# Shaping a nanobody against a molybdopterin synthase subunit

The surface covered by the nanobody comprised a largely hydrophobic stretch of β-sheet, the neighbouring loops, the edge of a helix and a C-terminal tail ending in two glycines. It belonged to the target, the molybdopterin synthase sulfur carrier subunit from Marinococcus. Every structure and every shift in binding described here came from computation, not experiment.

Target sequence: MINVLCFAHMKDIFGGERLAINSGGIATVKDVLEHLKSAYDADVSGIMTAVNEEFAEESTPVSQGDTVALIPPVSGG

Starting nanobody: QLQLVESGGGLVQAGGSMRLSCAASRNIDDYLVGWHRQAPGKQRELVAKIFLSFTYLADSVKGRFTISRDNTKNTVYLQMNSLKVEDTAVYYCAAEDIDTGPEYWGQGTQVTVSS

Predicted complex (target, then binder):
Amino acid sequence: MINVLCFAHMKDIFGGERLAINSGGIATVKDVLEHLKSAYDADVSGIMTAVNEEFAEESTPVSQGDTVALIPPVSGG
Amino acid sequence: QLQLVESGGGLVQAGGSMRLSCAASRNIDDYLVGWHRQAPGKQRELVAKIFLSFTYLADSVKGRFTISRDNTKNTVYLQMNSLKVEDTAVYYCAAEDIDTGPEYWGQGTQVTVSS
Repeated sequence: MINVLCFAHMKDIFGGERLAINSGGIATVKDVLEHLKSAYDADVSGIMTAVNEEFAEESTPVSQGDTVALIPPVSGG
Repeated sequence: QLQLVESGGGLVQAGGSMRLSCAASRNIDDYLVGWHRQAPGKQRELVAKIFLSFTYLADSVKGRFTISRDNTKNTVYLQMNSLKVEDTAVYYCAAEDIDTGPEYWGQGTQVTVSS
């Protein structure tokens, strides 16, 4: 399982502060975002991410047991 | 309004250490706080950022710099170790609310690394 933590309005989009997704077929942050986009019919563009307390890029590897934080974009204003 | 005041800069020998502080005028627990630097004739670049416990360090400073925060003092720190002449720059603190903005900037503090 991969853990997902939602901050700010991400909680409204994904229905809570925390959720888990199956790690099968997921190798990177991009794979996590694509899964969430498909599963929740959500716009994931511009989201900042962190893996295990370190800010990450879409190419950052993700493994079983990792935590991926979803942080809304800050330069919208 | 949010005011940011950088401190801790100065002159240091190459290989030395220095800690910069960014003191905020009010609570910044929910802010994305970053350190940027600008060397003479160069564009400003992001050095480090922190949101809650989540951190980022630019490749050029990984292994030498760390970023941390003290919520009881509304302060974010940049610990700089193994300093190099190329780290010479004005260092700026910036903070943004992750939902709304706006972005706030300090006045900058000079760091000069001598060989």

Residues are numbered sequentially along each chain, not by an antibody scheme. Each design was made from, and compared with, the best one so far, called the working design. At first this was the starting nanobody, which could not be placed reliably on the target.

## 1. F54A and D97N

The first design paired F54A in CDR2 with D97N in CDR3, and the prediction was reduced binding. The swaps removed an aromatic ring and a negative charge from the binder. Neither this design nor the start had a dependable pose, so contacts could not explain the loss. Both swaps were dropped.

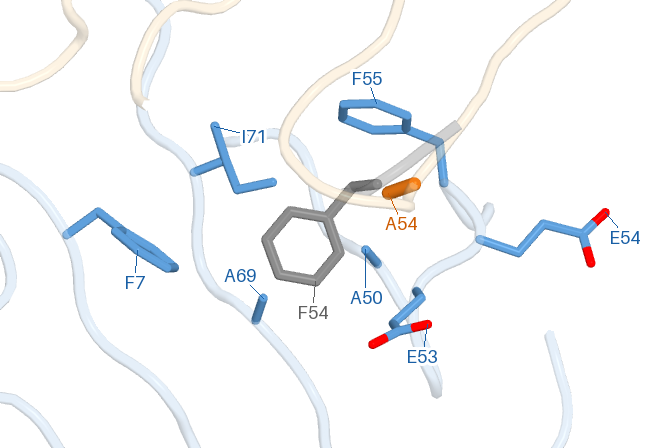
F54A near target Phe7, Ala50 and Phe55, with the old side chain in gray, the new one in orange and target residues in blue. Each close-up shows one of several predicted models, with close polar atoms joined by dashes; the text follows the consensus of the predictions, so the two can differ.

## 2. F54D and I98V

The predicted outcome of F54D with I98V was a loss of binding. A carboxylate replaced the ring at binder position 54, and position 98 became one carbon smaller. Losing hydrophobic surface may have mattered, but the placement stayed uncertain and neither swap could be singled out. The start remained the working design.

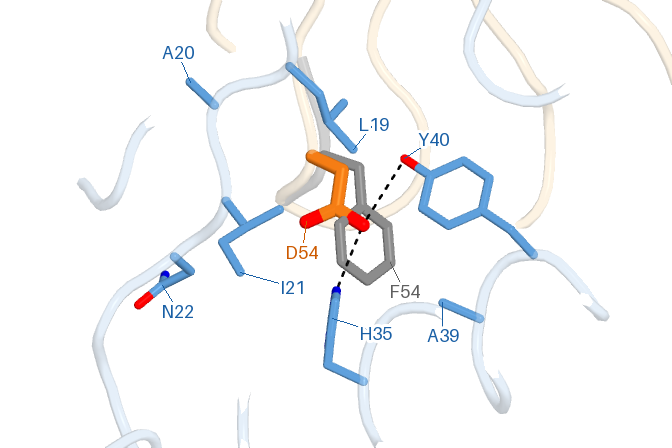
F54D, with the old binder laid onto the new pose, near target Leu19, Ile21, His35 and Tyr40.

## 3. S53Y and I98F

The variant with S53Y and I98F was expected to bind about as strongly as the start. It did settle into a defined pose, with binder Tyr53 against target Glu53 and binder Phe98 on target Ile71, Pro72 and Val74. That nonpolar patch was a reasonable partner for a phenyl ring, yet plausible contacts brought no predicted gain, and neither swap was kept.

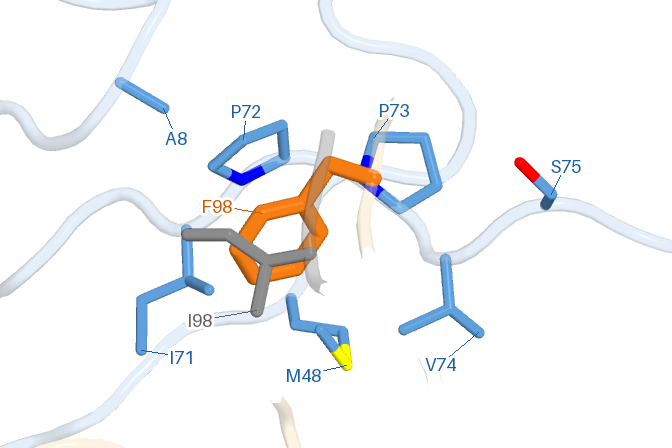
I98F beside target Ile71, Pro72 and Val74.

## 4. T100K

Variant T100K, modelled against the target, showed essentially no change in affinity. The new lysine in the binder's CDR3 formed no lasting contact with the target, which may be why its added length and positive charge counted for little. Thr100 stayed.

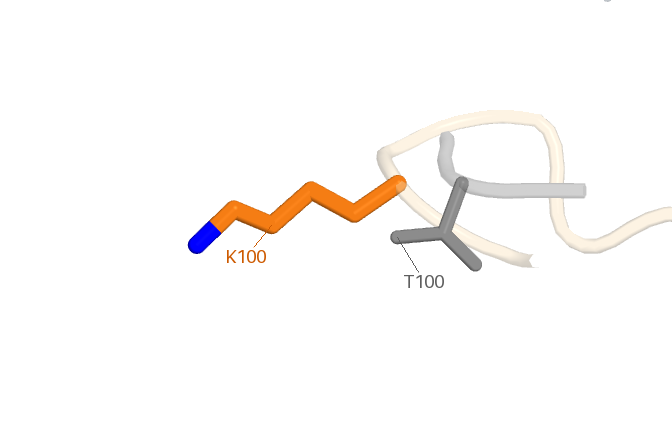
T100K, with no target residue close enough to be drawn.

## 5. F54A and E96S

Carrying F54A and E96S, the modelled complex appeared about as stable as the working design. The binder lost a ring in CDR2 and an acidic group in CDR3, and its position on the target remained unresolved. A level result from a pair can mean two harmless swaps or two that cancel. The pair was not adopted.

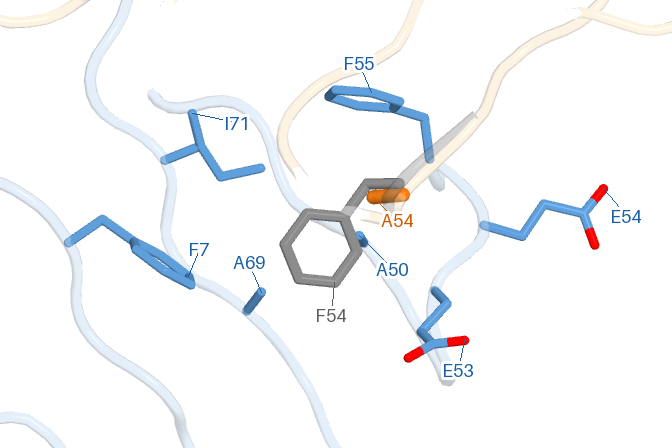
F54A among target Phe7, Ala50, Phe55 and Ala69.

## 6. S53R and F54R

For S53R with F54R, the prediction was weaker binding. Two long, positively charged side chains now sat next to each other in CDR2, one in place of a hydrophobic ring. Such groups are costly to bury, but without a trustworthy pose that explanation remained a guess. The working design was unchanged.

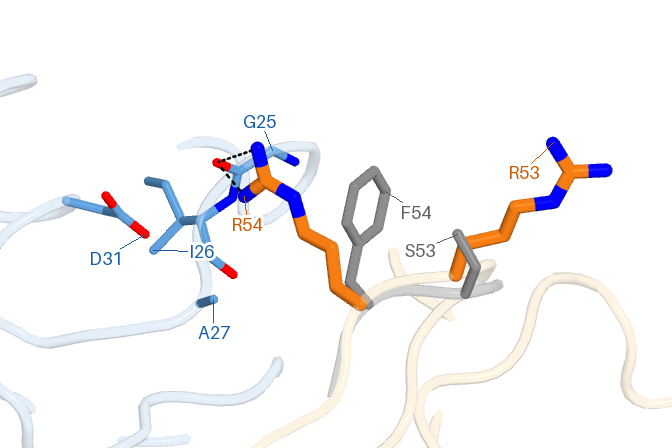
S53R and F54R, with the old binder laid onto the new pose, near target Gly25, Ile26, Ala27 and Asp31.

## 7. E96S

The computed outcome of E96S alone was a gain in binding. The nanobody took up a defined pose, with its Ser96 against target Val74 in the tail. A small, neutral side chain probably fitted there more easily than a long, charged one, and this became the working design.

Design 5 differed from it only by F54A and had shown no gain, suggesting that removing the ring had cancelled the benefit of serine.

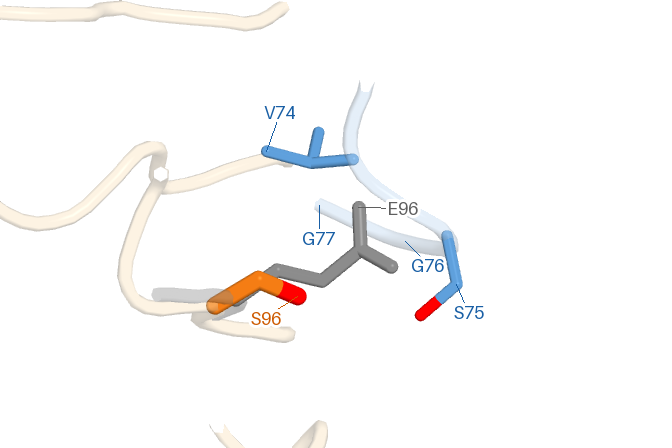
E96S beside target Val74, Ser75, Gly76 and Gly77.

## 8. L32I and D99W

The variant adding L32I and D99W was predicted to bind more strongly. In CDR1, binder Leu32 had touched target Met48, Val74 and Gly77, and isoleucine kept the first two. In CDR3, binder Asp99 had only grazed target Ala8 and His9, whereas tryptophan lay against both and hydrogen-bonded through its backbone to His9.

The broad indole ring offered a plausible source of the gain, but the swaps were not tested separately. Both joined E96S in the working design.

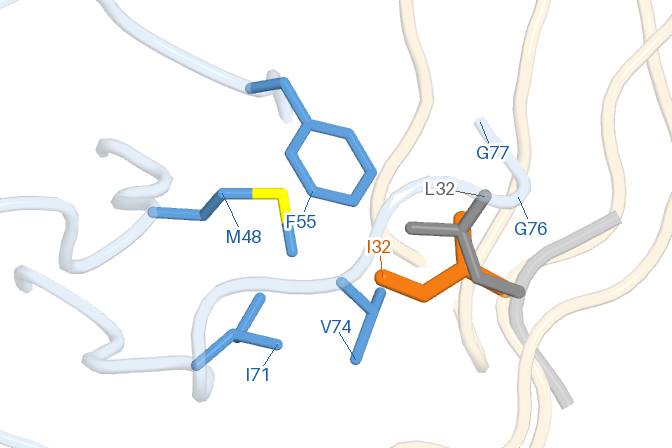
L32I near target Met48, Val74 and Gly77.

## 9. F51V and S96Q

With F51V and S96Q, the modelled design showed a large loss in affinity. Binder Phe51 had nestled among target Phe7, Phe55 and Ile71. Binder Ser96 by now touched target Val74 and Gly76 and hydrogen-bonded to the Gly76 backbone. After the swaps, no reliable pose remained. Valine may have underfilled the hydrophobic patch, glutamine may have crowded the tail, or both. Neither was kept.

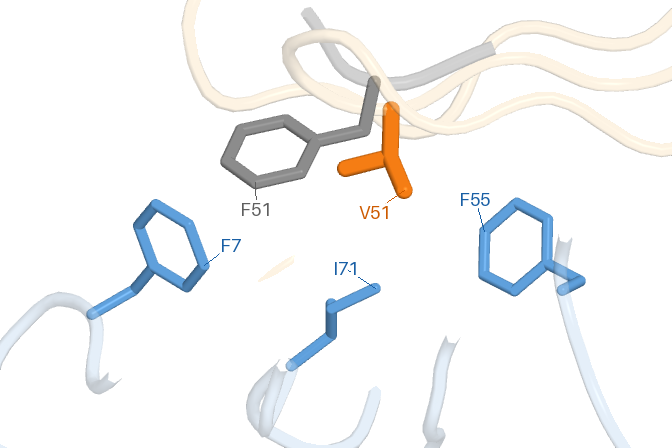
F51V facing target Phe7, Phe55 and Ile71.

## 10. K49R and F54Y

Carrying K49R and F54Y, the predicted complex looked about as stable as the working design. Binder Arg49 kept lysine's contacts with target Phe55 and Gly77, reached Met48 and hydrogen-bonded to the Gly77 backbone. Binder Tyr54 still covered target Phe7, Ala50, Glu53, Phe55 and Ala69, but no longer Asn52. Elsewhere, binder Trp99 lost its hydrogen bond to target His9. These conservative swaps seemed to trade one contact for another and were left out.

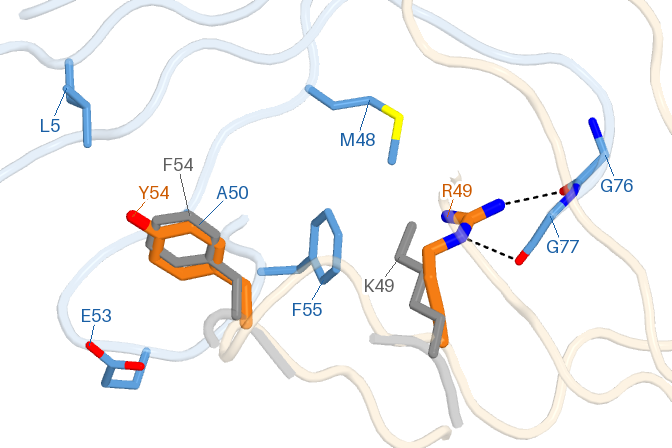
K49R and F54Y with target Met48, Ala50, Glu53, Phe55 and Gly77.

## 11. I32Y

Next came I32Y, and the prediction was sharply reduced binding. Binder Ile32 had rested on target Met48 and Val74, two nonpolar side chains. With tyrosine, the nanobody could no longer be placed with confidence, possibly because the rigid ring was too large for the space beside the tail. Isoleucine stayed.

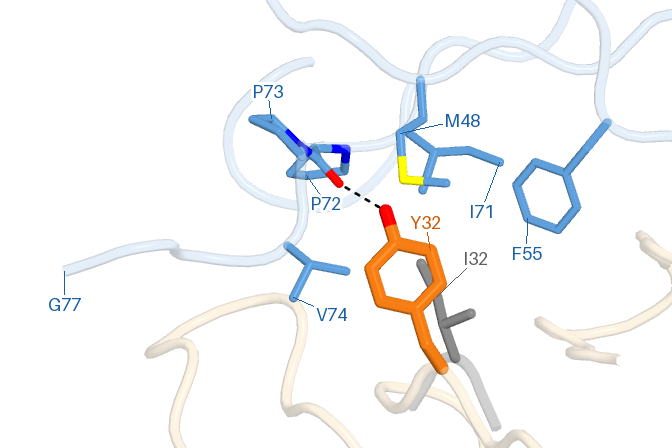
I32Y among target Met48, Phe55, Ile71 and Val74.

## 12. I32D

The predicted outcome of I32D was a large loss of binding. Where binder Ile32 had met target Met48 and Val74, aspartate left no dependable pose. Bulk was an unlikely cause this time. More probably, a carboxylate could not shed its water among nonpolar neighbours without a heavy cost. The swap was discarded.

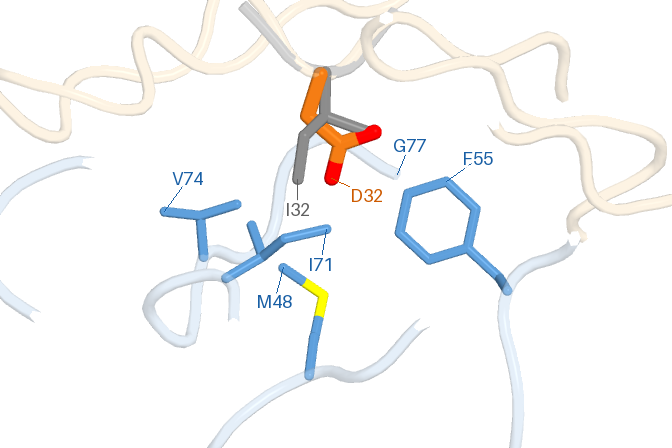
I32D, with the variant laid onto the earlier design's pose, near target Met48, Ile71 and Val74.

## 13. P102A

The P102A variant was expected to bind far more strongly. Neither proline nor alanine at this CDR3 position held a steady contact with the target, and the differences lay elsewhere. Binder Ile32 shifted from target Val74 to Gly76, while binder Glu103 left Gly76. His36, in the binder's framework, came against target Gly77 and hydrogen-bonded to its backbone.

Proline restricts the backbone, so removing it may have let CDR3 and the target's tail settle together differently. P102A joined the working design.

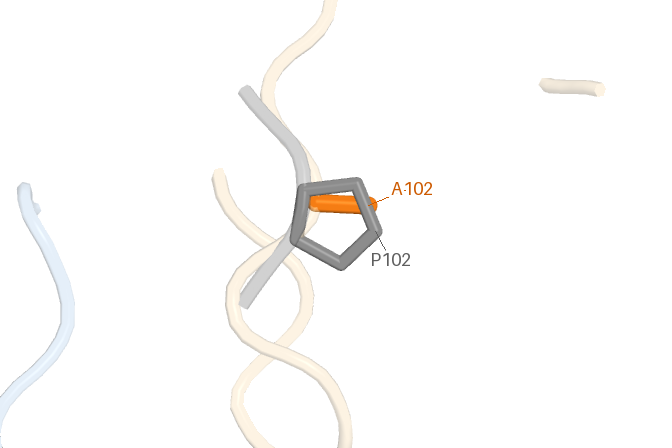
P102A, with no target residue near enough to appear.

## 14. S53K

Variant S53K showed no real change in computed affinity. Binder Ser53 had only brushed target Glu53, whereas lysine lay against it, and binder Ile32 regained contact with target Val74. Opposite charges attract, but water may have screened this pair at the interface's edge. The swap was not carried forward.

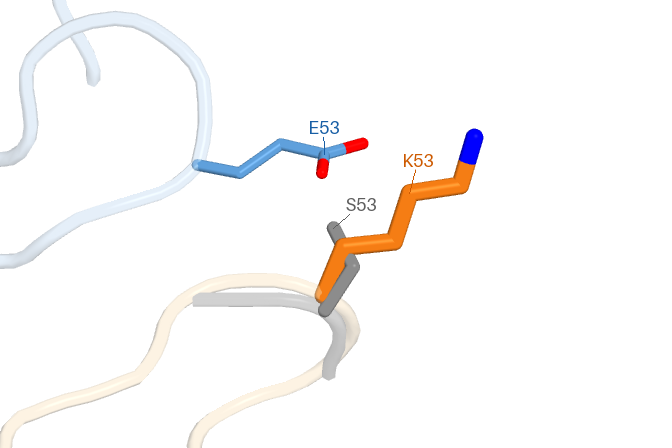
S53K beside target Glu53.

## 15. I32Q

Carrying I32Q, the modelled complex appeared far less stable than the working design. Binder Ile32 had touched target Met48 and Gly76 and shared a backbone-to-backbone hydrogen bond with Gly77. Glutamine touched target Met48, Val74 and Gly77 and also bonded to the Gly77 backbone.

Around it, the hold on the tail changed. Binder His36 let go of target Gly77, binder Ser96 lost its packing against target Gly76, and binder His36 and Glu103 bonded to the Gly76 backbone. The new bonds apparently could not offset a polar amide in a nonpolar site, and Ile32 was retained.

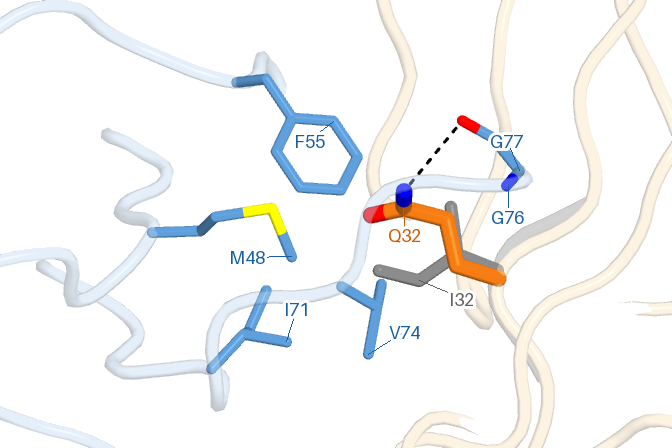
I32Q near target Met48, Val74, Gly76 and Gly77.

## 16. S53R

For S53R alone, the prediction was essentially unchanged binding. Like lysine, arginine turned serine's glancing contact with target Glu53 into a fuller one, and binder Ile32 again reached target Val74. This hinted that F54R had been the costly half of design 6, although that pair was tested in a different background. Ser53 stayed.

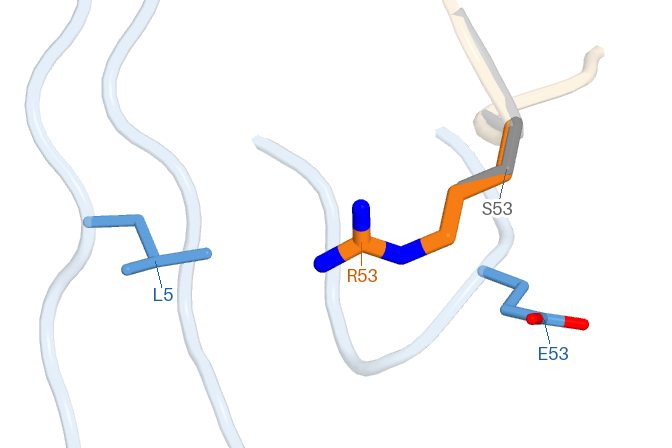
S53R with target Leu5 and Glu53.

## 17. F54N

The computed outcome of F54N was a loss of binding. Binder Phe54 had spanned target Phe7, Ala50, Asn52, Glu53, Phe55 and Ala69, whereas asparagine reached only Ala50, Glu53 and Phe55. A new hydrogen bond from binder Ser53 to target Glu53 did not compensate. The smaller side chain probably left hydrophobic surface uncovered, and it was not kept.

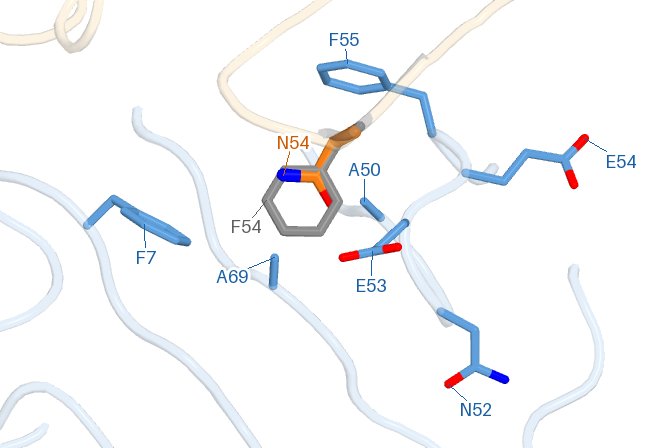
F54N among target Phe7, Ala50, Asn52, Phe55 and Ala69.

## 18. I32H and W99R

The variant with I32H and W99R was predicted to bind far less strongly. Binder Ile32 had engaged target Met48 and the tail, and binder Trp99 had covered target Ala8 and His9, but the new design had no reliable placement. The loss matched those from other polar residues at position 32, though arginine's share could not be separated. Both swaps were rejected.

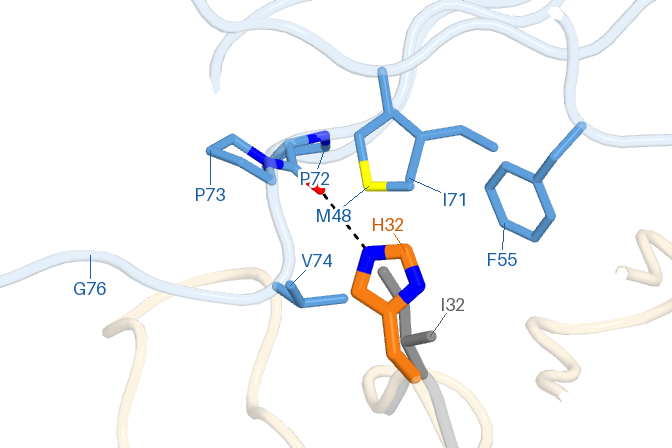
I32H near target Met48, Ile71, Val74 and Gly76.

## 19. S53T and F54L

Modelled against the target, the design with S53T and F54L showed a loss in affinity. Binder Thr53 hydrogen-bonded to target Glu53, which serine had hardly reached. Binder Leu54, like asparagine before it, lost target Phe7, Asn52 and Ala69. Although the swaps came together, that resemblance suggested that position 54 needed the ring's reach as well as its hydrophobicity. Neither was adopted.

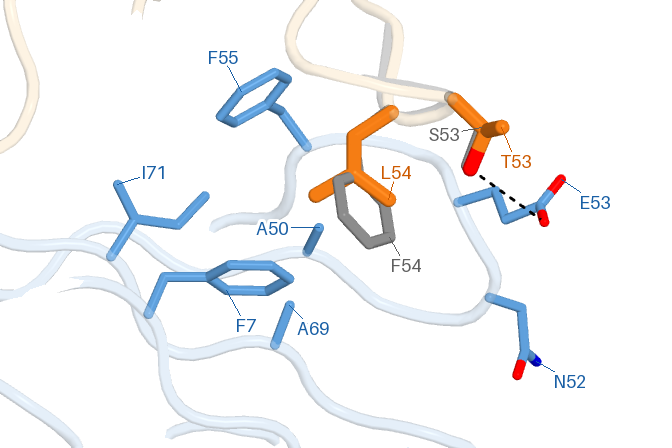
S53T and F54L with target Phe7, Ala50, Glu53, Phe55 and Ala69.

## The best design and what the target favored

Design 13 was the best overall. It carried L32I, E96S, D99W and P102A, had a confidently modelled interface and was predicted to bind far better than the start.

Its sequence: QLQLVESGGGLVQAGGSMRLSCAASRNIDDYIVGWHRQAPGKQRELVAKIFLSFTYLADSVKGRFTISRDNTKNTVYLQMNSLKVEDTAVYYCAASDIWTGAEYWGQGTQVTVSS

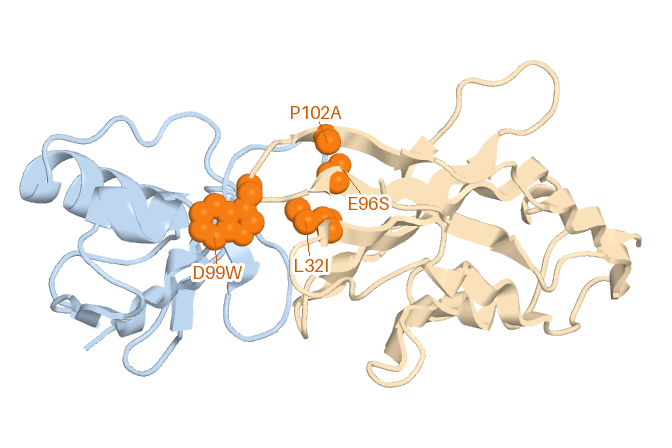
The whole final complex, with the target in pale blue, the binder in pale orange and the side chains changed by L32I, E96S, D99W and P102A as orange spheres.

Over the target's sheet, the predictions favored aromatic side chains from CDR2. Binder Phe51 met target Phe7, Phe55 and Ile71, while binder Phe54 reached across to target Ala50 and Ala69. Tyrosine at position 54 was tolerated alongside K49R. Binder Lys49, Leu52 and Tyr56 added packing, and binder Thr55 paired its backbone with that of target Glu53 and Phe55. Nearby, hydrophobic bulk appeared to suit CDR3, with binder Ile98 on target Ala8 and binder Trp99 on target Ala8 and His9.

At the target's tail, they favored an aliphatic residue at binder position 32 and a small polar one at 96, where serine hydrogen-bonded to target Ser75 and the backbone of Gly76 and Gly77. Binder His36, Ala94 and Glu103 completed that hold, and alanine was strongly preferred to proline at 102 despite making no steady contact itself.

The predictions weighed most heavily against polar, charged or aromatic replacements at binder position 32, and against shrinking position 51 while enlarging 96. They also disfavored losing the ring at 54, and gave no clear reward for extra positive charge at 53 or 100.